# Mutating a nanobody against a putative quinol monooxygenase

The target is a putative quinol monooxygenase from Mucilaginibacter.

Target sequence: MKKTNKVTVLAEYTILPGFEKEVMEAAEIVWLETLKEPGCESYFFTTRKESPNAVFCYEVFRSQAEFDQHLSADYTQDFLEKLKGKVEGGVRKTTFVEDFEHTIN

Starting nanobody, numbered sequentially rather than by an antibody scheme: QVQLQESGGGLVQAGGSLRLSCAASGIVDEILLMAWYRQTPGKQRERIAIIFSSGSTQYVDSVKGRFTISRDDAKNTMYLQMNSLIPEDTAVYYCNLLALENGVYDIFWGRGTQVTVSS

In silico complex, binder last:
Amino acid sequence: MKKTNKVTVLAEYTILPGFEKEVMEAAEIVWLETLKEPGCESYFFTTRKESPNAVFCYEVFRSQAEFDQHLSADYTQDFLEKLKGKVEGGVRKTTFVEDFEHTIN
Amino acid sequence: QVQLQESGGGLVQAGGSLRLSCAASGIVDEILLMAWYRQTPGKQRERIAIIFSSGSTQYVDSVKGRFTISRDDAKNTMYLQMNSLIPEDTAVYYCNLLALENGVYDIFWGRGTQVTVSS
């Protein structure tokens, strides 16, 4: 498998009780705006089946530069600001290694 | 806790220059981006310059060629060199930082510094 410049990120947070509607509405805004980015290849939210307040956002961008652009966007900044104090411990970022270079003999 | 402190604002005549500084104190794991915003009374804050961890920069059209954002990672300080100032640049200038702390996104704002450009 060939290594790429793509950036894959998992963002995760747990919505505190009473903030479900507000946080989900904020997530919809950032979701719809991010899908308009030319550098966004995937961007979707999902929840744990047994814990629907536990939210995951799976994100794939063409490059680090495209992910940086996404982070700088007003709607991304607004989302992170709106979630302050409404999710347990904040929004956690996990970055995955995109690919390994495979040598085939 | 990260705290941001702006300095270098003041009164300057049109055509003059100022250099703003934003010093970050406290513990962060990673600075993802830093930015300067400005705000005039009755209007929303406008981001005018941004610098990413790679060192790349972006500017709004109204300041391109006149303002230069830079950073000194050893001092955890961001700068805005403001040249060829015009009265329309009069505003409160705020620094902004997006960082990771223990893998968690966090956003910080300075308290602002006044820049006043007289005709």
């Amino acid at each position: 498998m060939k290594k790429t410049n793509k950036v894959t990120v998992l963002a995760e947070y747990t919505i505190l009780p009473g903030f479900e509607k507000e946080v989900m509405e904020a997530a919809e805004i950032v979701w719809l705006e991010t899908l308009k980015e030319p550098g966004c290849e995937s961007y979707f939210f999902t929840t744990r089946k047994e814990s629907p307040n536990a939210v995951f956002c799976y994100e794939v961008f063409r490059s680090q530069a495209e992910f940086d652009q996404h982070l700088s966007a007003d709607y991304t900044q607004d989302f992170l600001e709106k979630l302050k104090g409404k999710v347990e411990g904040g929004v956690r970022k996990t970055t995955f290694v995109e690919d390994f270079e495979h040598t085939i003999n | 806790q990260v705290q941001l402190q702006e300095s270098g604002g003041g009164l300057v005549q049109a055509g003059g220059s100022l250099r703003l500084s934003c010093a970050a104190s406290g513990i962060v794991d990673e600075i993802l981006l830093m930015a300067w915003y400005r705000q005039t009374p009755g209007k929303q804050r406008e981001r005018i310059a941004i610098i990413f961890s790679s060192g790349s920069t972006q500017y709004v059209d109204s300041v391109k060629g006149r303002f230069t954002i830079s950073r000194d990672d050893a001092k955890n300080t961001m700068y805005l060199q403001m040249n060829s100032l015009i009265p329309e640049d009069t505003a409160v200038y705020y620094c902004n930082l997006l960082a990771l702390e223990n893998g968690v996104y966090d956003i910080f704002w300075g308290r602002g510094t006044q820049v006043t450009v007289s005709s």

All structures and outcomes below are a model's predictions and have not been checked by experiment.

## Trial 1: L98M/A99G

With L98M/A99G in CDR3, the nanobody was predicted to bind more tightly, and this variant became the working design. L98 had packed against target L71 alone, whereas M98 also reached Q77 and L80. Binder Y37 gained a hydrogen bond to target Q77. Methionine's longer, flexible chain may have filled this helical surface better, though G99, which made no lasting contact, could also have contributed.

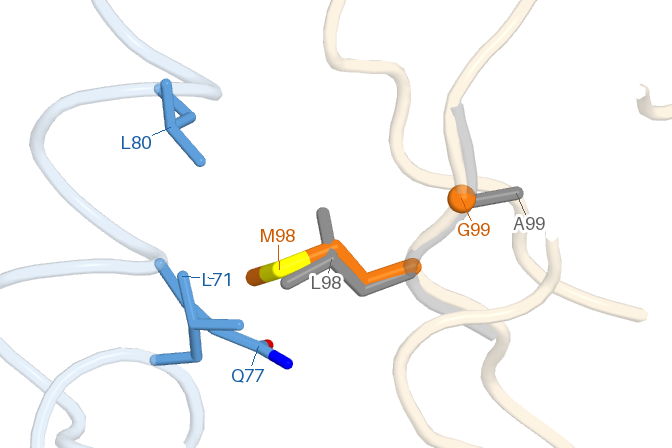
L98M/A99G beside target L71, Q77 and L80, with old side chains gray, new ones orange and target residues blue. These views use one predicted model apiece and draw its polar contacts as dashes; only those that persist from model to model count as bonds in the text.

## Trial 2: F52A/N96I

F52A/N96I was far less likely to bind, by the model, and was dropped. In the working design, F52 in CDR2 lay against target D68 and S72, while N96 in CDR3 hydrogen-bonded to target Q77. Alanine lacks the ring and isoleucine lacks the polar amide, so either loss could have mattered. The model could not place the variant reliably.

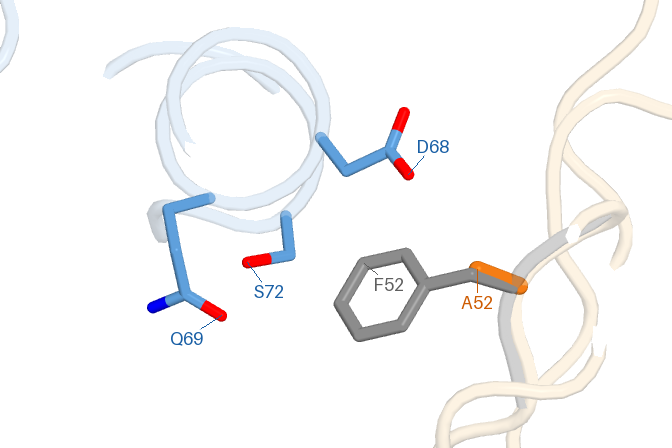
F52A near target D68, Q69 and S72, with the variant laid onto the working design's pose.

## Trial 3: L33A/Y105P

L33A/Y105P weakened predicted binding and was discarded. In CDR1, L33 had touched target L71 and S72, but alanine only grazed L71. In CDR3, Y105 had packed against target L71, L80, V91 and K93 and formed a backbone hydrogen bond with V91. Proline, which has no backbone NH to donate, touched only target T94. The nanobody shifted, plausibly because both anchors were weakened.

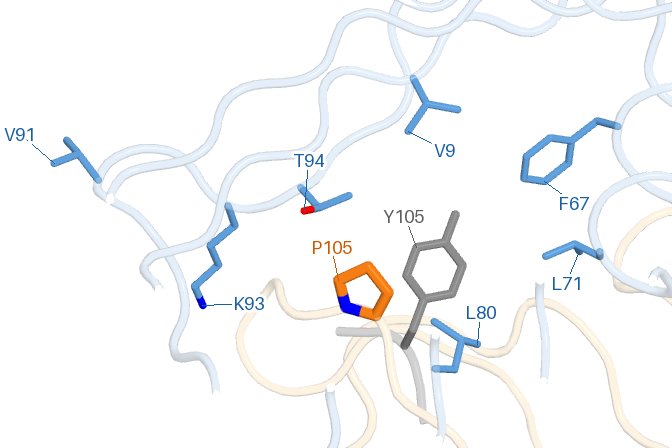
Y105P among target L71, L80, V91, K93 and T94.

## Trial 4: G103D/D106E

Predicted binding was about the same after the CDR3 mutations G103D/D106E, so the working design stood. D103 kept glycine's backbone hydrogen bond with target K93. E106 lost the salt bridge that D106 had made to target K84, despite carrying the same charge. Either that bridge contributed little or the other mutation offset its loss.

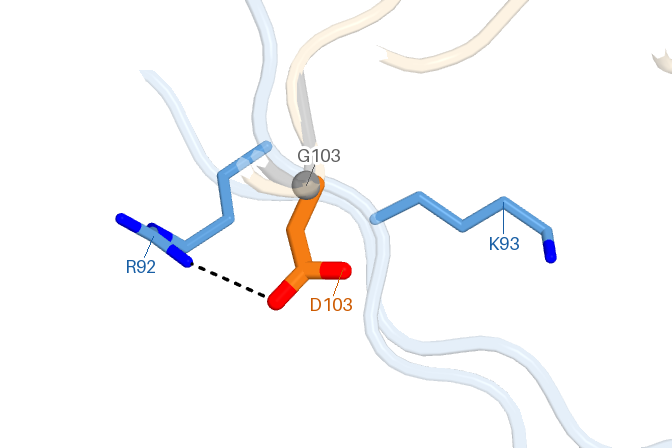
G103D next to target R92 and K93.

## Trial 5: L32I/V104W

The L32I/V104W variant was predicted to bind far more weakly and was set aside. I32 in CDR1 still touched target L71, but its neighbor L33 no longer did. In CDR3, V104 had rested on target G90 and R92, and tryptophan spread onto G89 and V91 too. The contacts do not fully explain the large drop, though the bulky ring may have sat awkwardly.

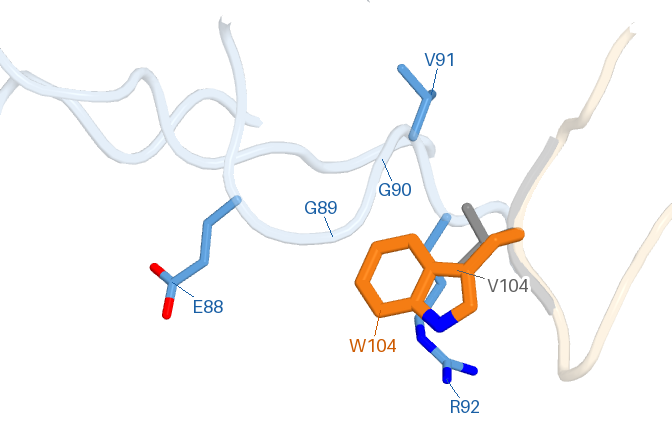
V104W along target G89, G90, V91 and R92.

## Trial 6: L32T/D106N

By the model, L32T/D106N was less likely to bind, and it was not kept. The smaller, more polar T32 hardly reached target L71, and neutral N106 gave up the salt bridge to target K84. Binder L33 and M98 also lost contact with target L71 and L80, respectively. Since the bridge had disappeared without net harm in trial 4, thinner hydrophobic packing seemed the likelier cause.

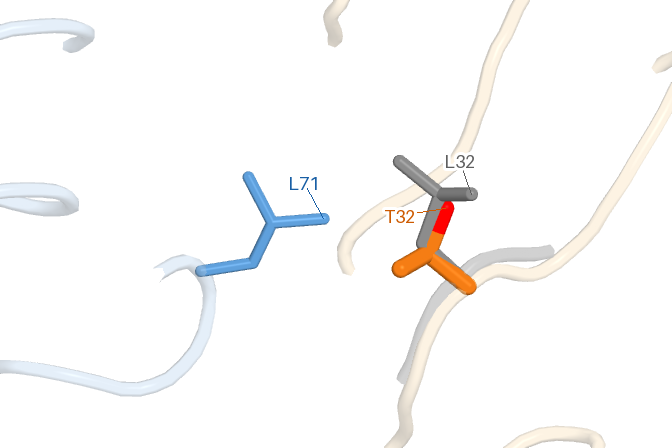
L32T beside target L71.

## Trial 7: L100Y/V104F

L100Y/V104F, both in CDR3, made predicted binding much weaker and was rejected. Y100 replaced leucine's packing on target K93 with a hydrogen bond to its backbone, while F104 covered target G89 through R92, as tryptophan had. Binder N102 and G103 lost their backbone hydrogen bonds to target R92 and K93. The two rings may have disturbed the loop's fit along this strand.

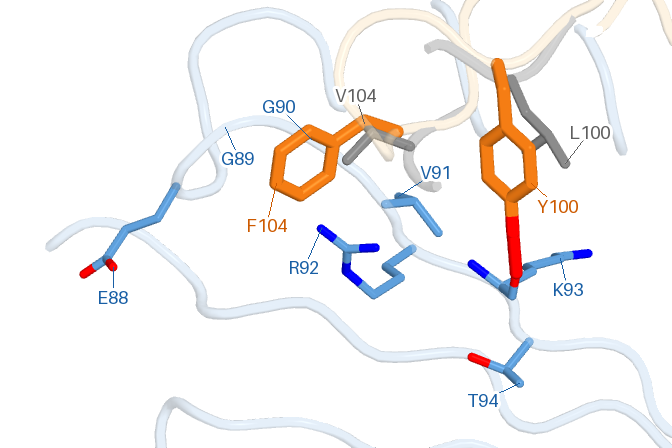
L100Y/V104F along target G89 through T94.

## Trial 8: M98Y/Y105M

M98Y/Y105M left the nanobody far less likely to bind, by the model, and went no further. Both original CDR3 side chains had packed on target L71 and L80. Swapping them preserved the composition but moved the rigid ring, and no dependable pose emerged. This patch probably required the appropriate shape at each position as well as hydrophobicity.

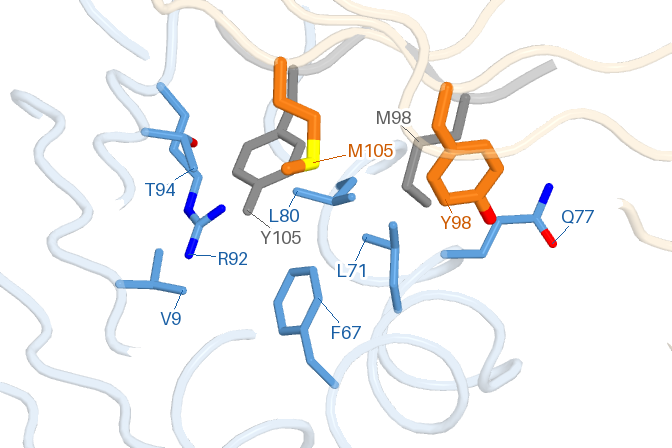
M98Y/Y105M near target L71, Q77 and L80.

## Trial 9: M34Q/Q58E

M34Q/Q58E was predicted to bind more tightly and became the working design. Position 34 in CDR1 made no stable target contact before or after. In CDR2, E58 retained glutamine's hydrogen bond to target Q69, while binder Y37 lost its bond to target Q77. A carboxylate can be a stronger hydrogen-bond acceptor than an amide, but the contacts alone do not account for the gain.

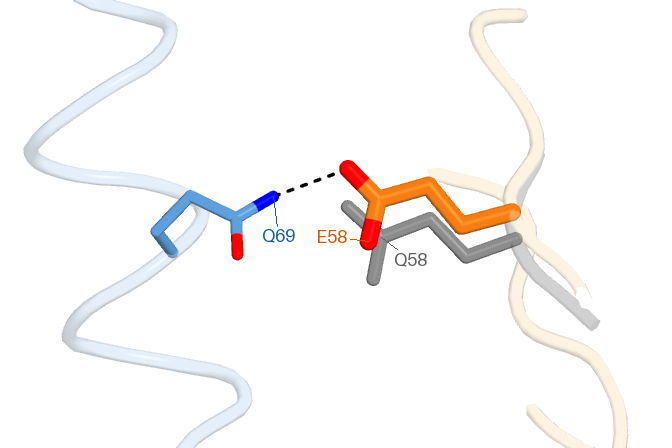
Q58E next to target Q69.

## Trial 10: L100R/D106L

The model predicted far weaker binding for the CDR3 pair L100R/D106L, which was dropped. R100 left leucine's place on target K93 to hydrogen-bond with T94 and pack on F96. L106 could not maintain the salt bridge to target K84. The backbone bonds of binder N102 and G103 each slid one residue along the target, suggesting that the loop had settled into a poorer register.

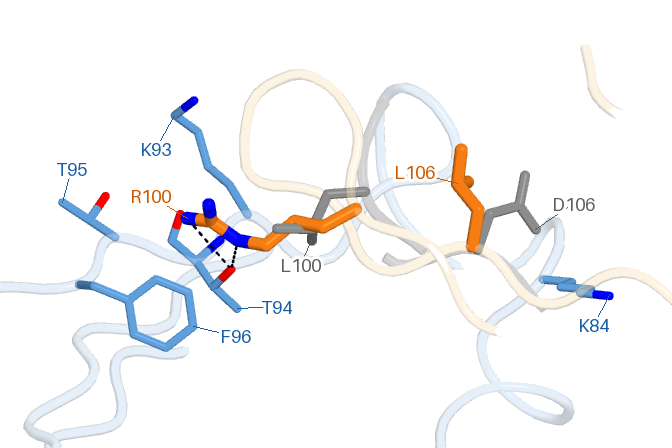
L100R/D106L with target K84, K93, T94 and F96.

## Trial 11: F52K/Y105R

F52K/Y105R was also predicted to bind much more weakly, leaving the working design unchanged. K52 kept contact with target D68 and hydrogen-bonded to Q69, but lost S72. Of tyrosine's packing partners, R105 retained only target L80, and its backbone bond moved from V91 to R92. Its positive charge also lay near that target arginine. New polar contacts apparently could not repay the lost aromatic packing and possible repulsion.

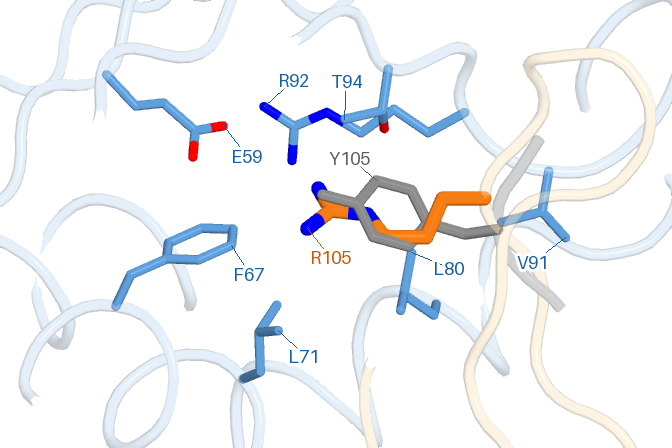
Y105R among target L71, L80, V91, R92 and T94.

## Trial 12: L33V/V104L

With L33V/V104L, the nanobody was less likely to bind, by the model, so neither mutation was kept. V33 still touched target L71 and S72, L104 still touched target G90 and R92, and binder R47 gained a salt bridge to target D74. These contacts offered no clear explanation, although every variant so far with a larger residue at 104 had fared worse.

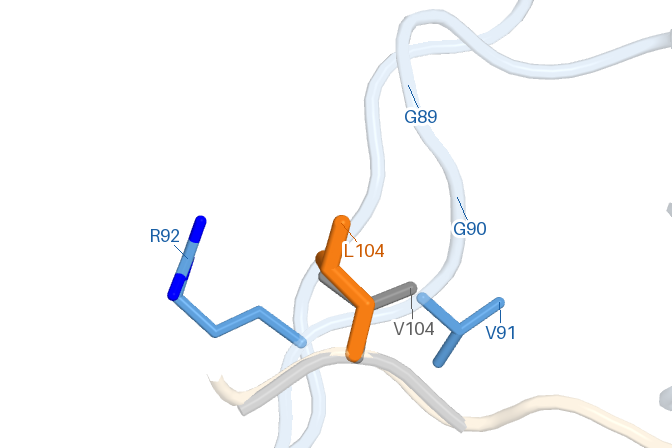
V104L beside target G90 and R92.

## Trial 13: Y105F/I107V

The conservative CDR3 mutations Y105F/I107V weakened predicted binding and were discarded. F105, lacking only a hydroxyl, lost contact with target L71, and V107, one carbon smaller, lost target Q77. Both kept their backbone hydrogen bonds, to target V91 and K84 respectively. The original side chains seemed to need their full reach, though the cost could not be divided between them.

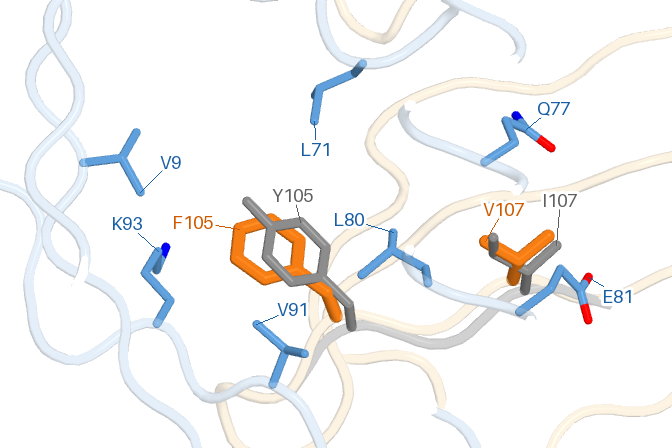
Y105F/I107V with target L71, Q77, L80, E81 and V91.

## Trial 14: L33F/G103D

Tighter binding was predicted for L33F/G103D, which became the working design. F33 preserved leucine's contacts with target L71 and S72 and extended to Q77. Framework residue Y37 gained hydrogen bonds to target D74 and Q77, while D103 kept the backbone bond with target K93. Fuller packing by the ring was a plausible cause, but aspartate near target R92 and K93 may also have helped.

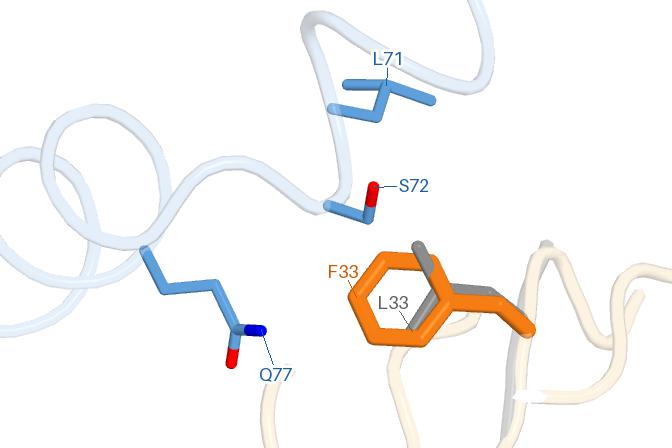
L33F against target L71, S72 and Q77.

## Trial 15: F52T/I107H

F52T/I107H was far less likely to bind, by the model, and was not adopted. T52 touched target D68 but no longer S72. H107 hydrogen-bonded to target Q77, giving up isoleucine's packing on Q77, L80 and E81 and its backbone bond to K84. Binder Y37 and N96 lost their hydrogen bonds too. Polar side chains appeared to be poor substitutes for these hydrophobic ones.

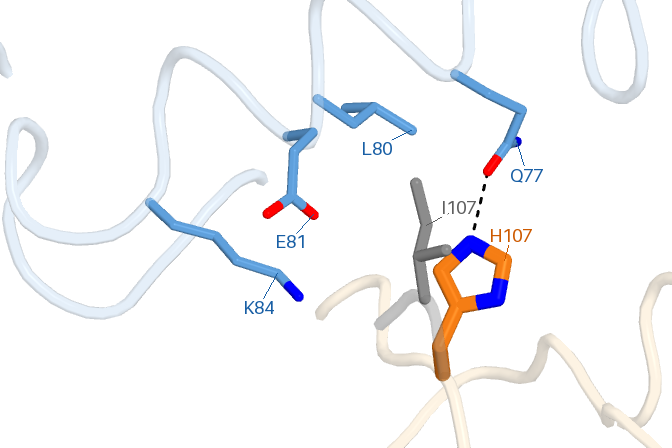
I107H near target Q77, L80, E81 and K84.

## Trial 16: F33L/Y105S

Predicted binding became far weaker with F33L/Y105S, and the working design was retained. Restoring leucine removed position 33's contact with target Q77. S105 hydrogen-bonded to target R92 and T94 but made none of tyrosine's packing contacts, and binder Y37 and N96 lost their bonds. Because earlier working designs had tolerated L33, the missing tyrosine was probably the larger problem.

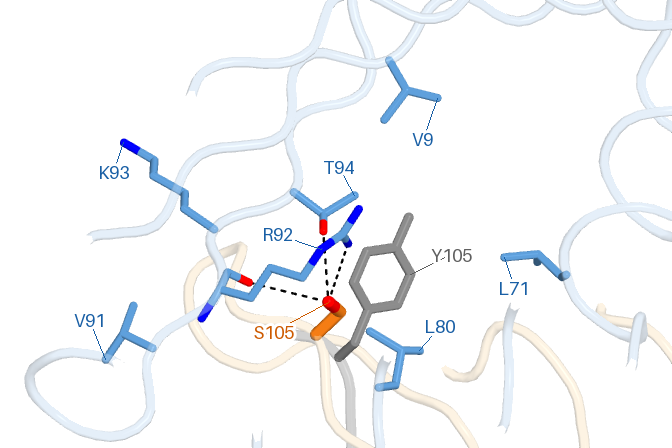
Y105S among target L71, L80, V91, R92 and T94.

## Trial 17: D103G/I107N

D103G/I107N was predicted to bind more weakly and was set aside. G103 maintained the backbone bond with target K93. N107 kept the backbone bond to target K84 but traded isoleucine's packing for a hydrogen bond to target Q77, with which binder F33 and N96 lost contact. This again suggested a preference for hydrophobic bulk at 107, though removing D103 may have contributed.

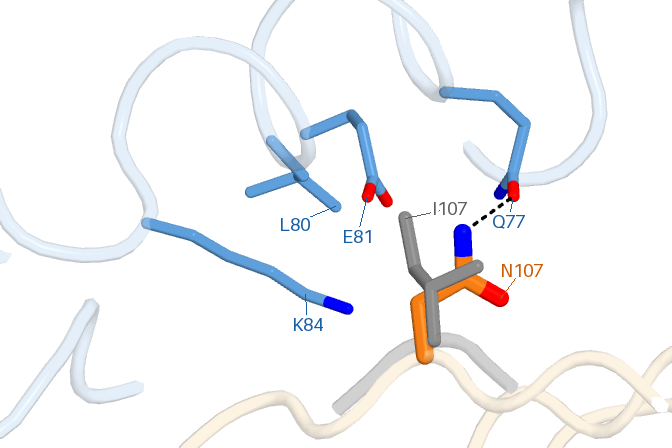
I107N beside target Q77, L80, E81 and K84.

## Trial 18: N102Q/Y105R

The model found N102Q/Y105R far less likely to bind, and it was rejected. Q102 lost asparagine's backbone hydrogen bond to target R92. R105 kept the backbone bond with target V91 and packed on L80 and K93, but no longer on L71 or V91. Binder M98 and I107 also lost packing contacts. Arginine's slender, charged chain seemed unable to replace the ring.

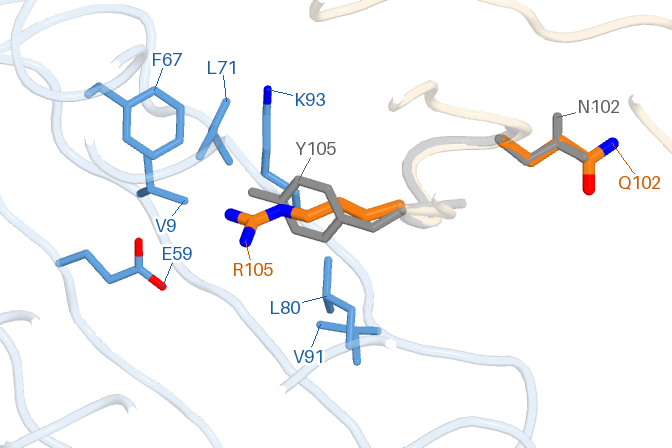
N102Q/Y105R with target L71, L80, V91 and K93.

## The final design

The best design was that of trial 14, carrying L33F/M34Q/Q58E/L98M/A99G/G103D. It was predicted to bind far more tightly than the starting nanobody, with a confidently modelled interface.

Final sequence: QVQLQESGGGLVQAGGSLRLSCAASGIVDEILFQAWYRQTPGKQRERIAIIFSSGSTEYVDSVKGRFTISRDDAKNTMYLQMNSLIPEDTAVYYCNLMGLENDVYDIFWGRGTQVTVSS

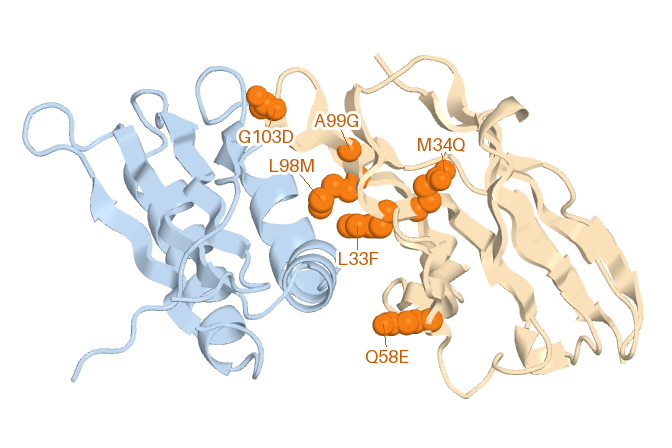
The final complex, with the target pale blue, the nanobody pale orange and the mutated side chains as orange spheres.

## What this target wants from a binder

The predictions favor close packing over the helical surface around target L71, S72, Q77 and L80. On the binder, that means leucine at 32, aromatic rings at 33 and 52, flexible methionine at 98, isoleucine at 107 and tyrosine at 105, where every replacement tried came with weaker predicted binding. Around this packing, binder Y37, R47, E58, N96 and W109 supply hydrogen bonds.

They also favor a CDR3 whose backbone pairs with target V91 through K93 at binder positions 102, 103 and 105, with leucine at 100 and compact valine at 104. Since mutations came in pairs, these individual preferences remain inferences. The changes to avoid, by the model, are enlarging position 104, shifting the strand register, and replacing the main packing residues with smaller, polar or charged ones, even when they add hydrogen bonds.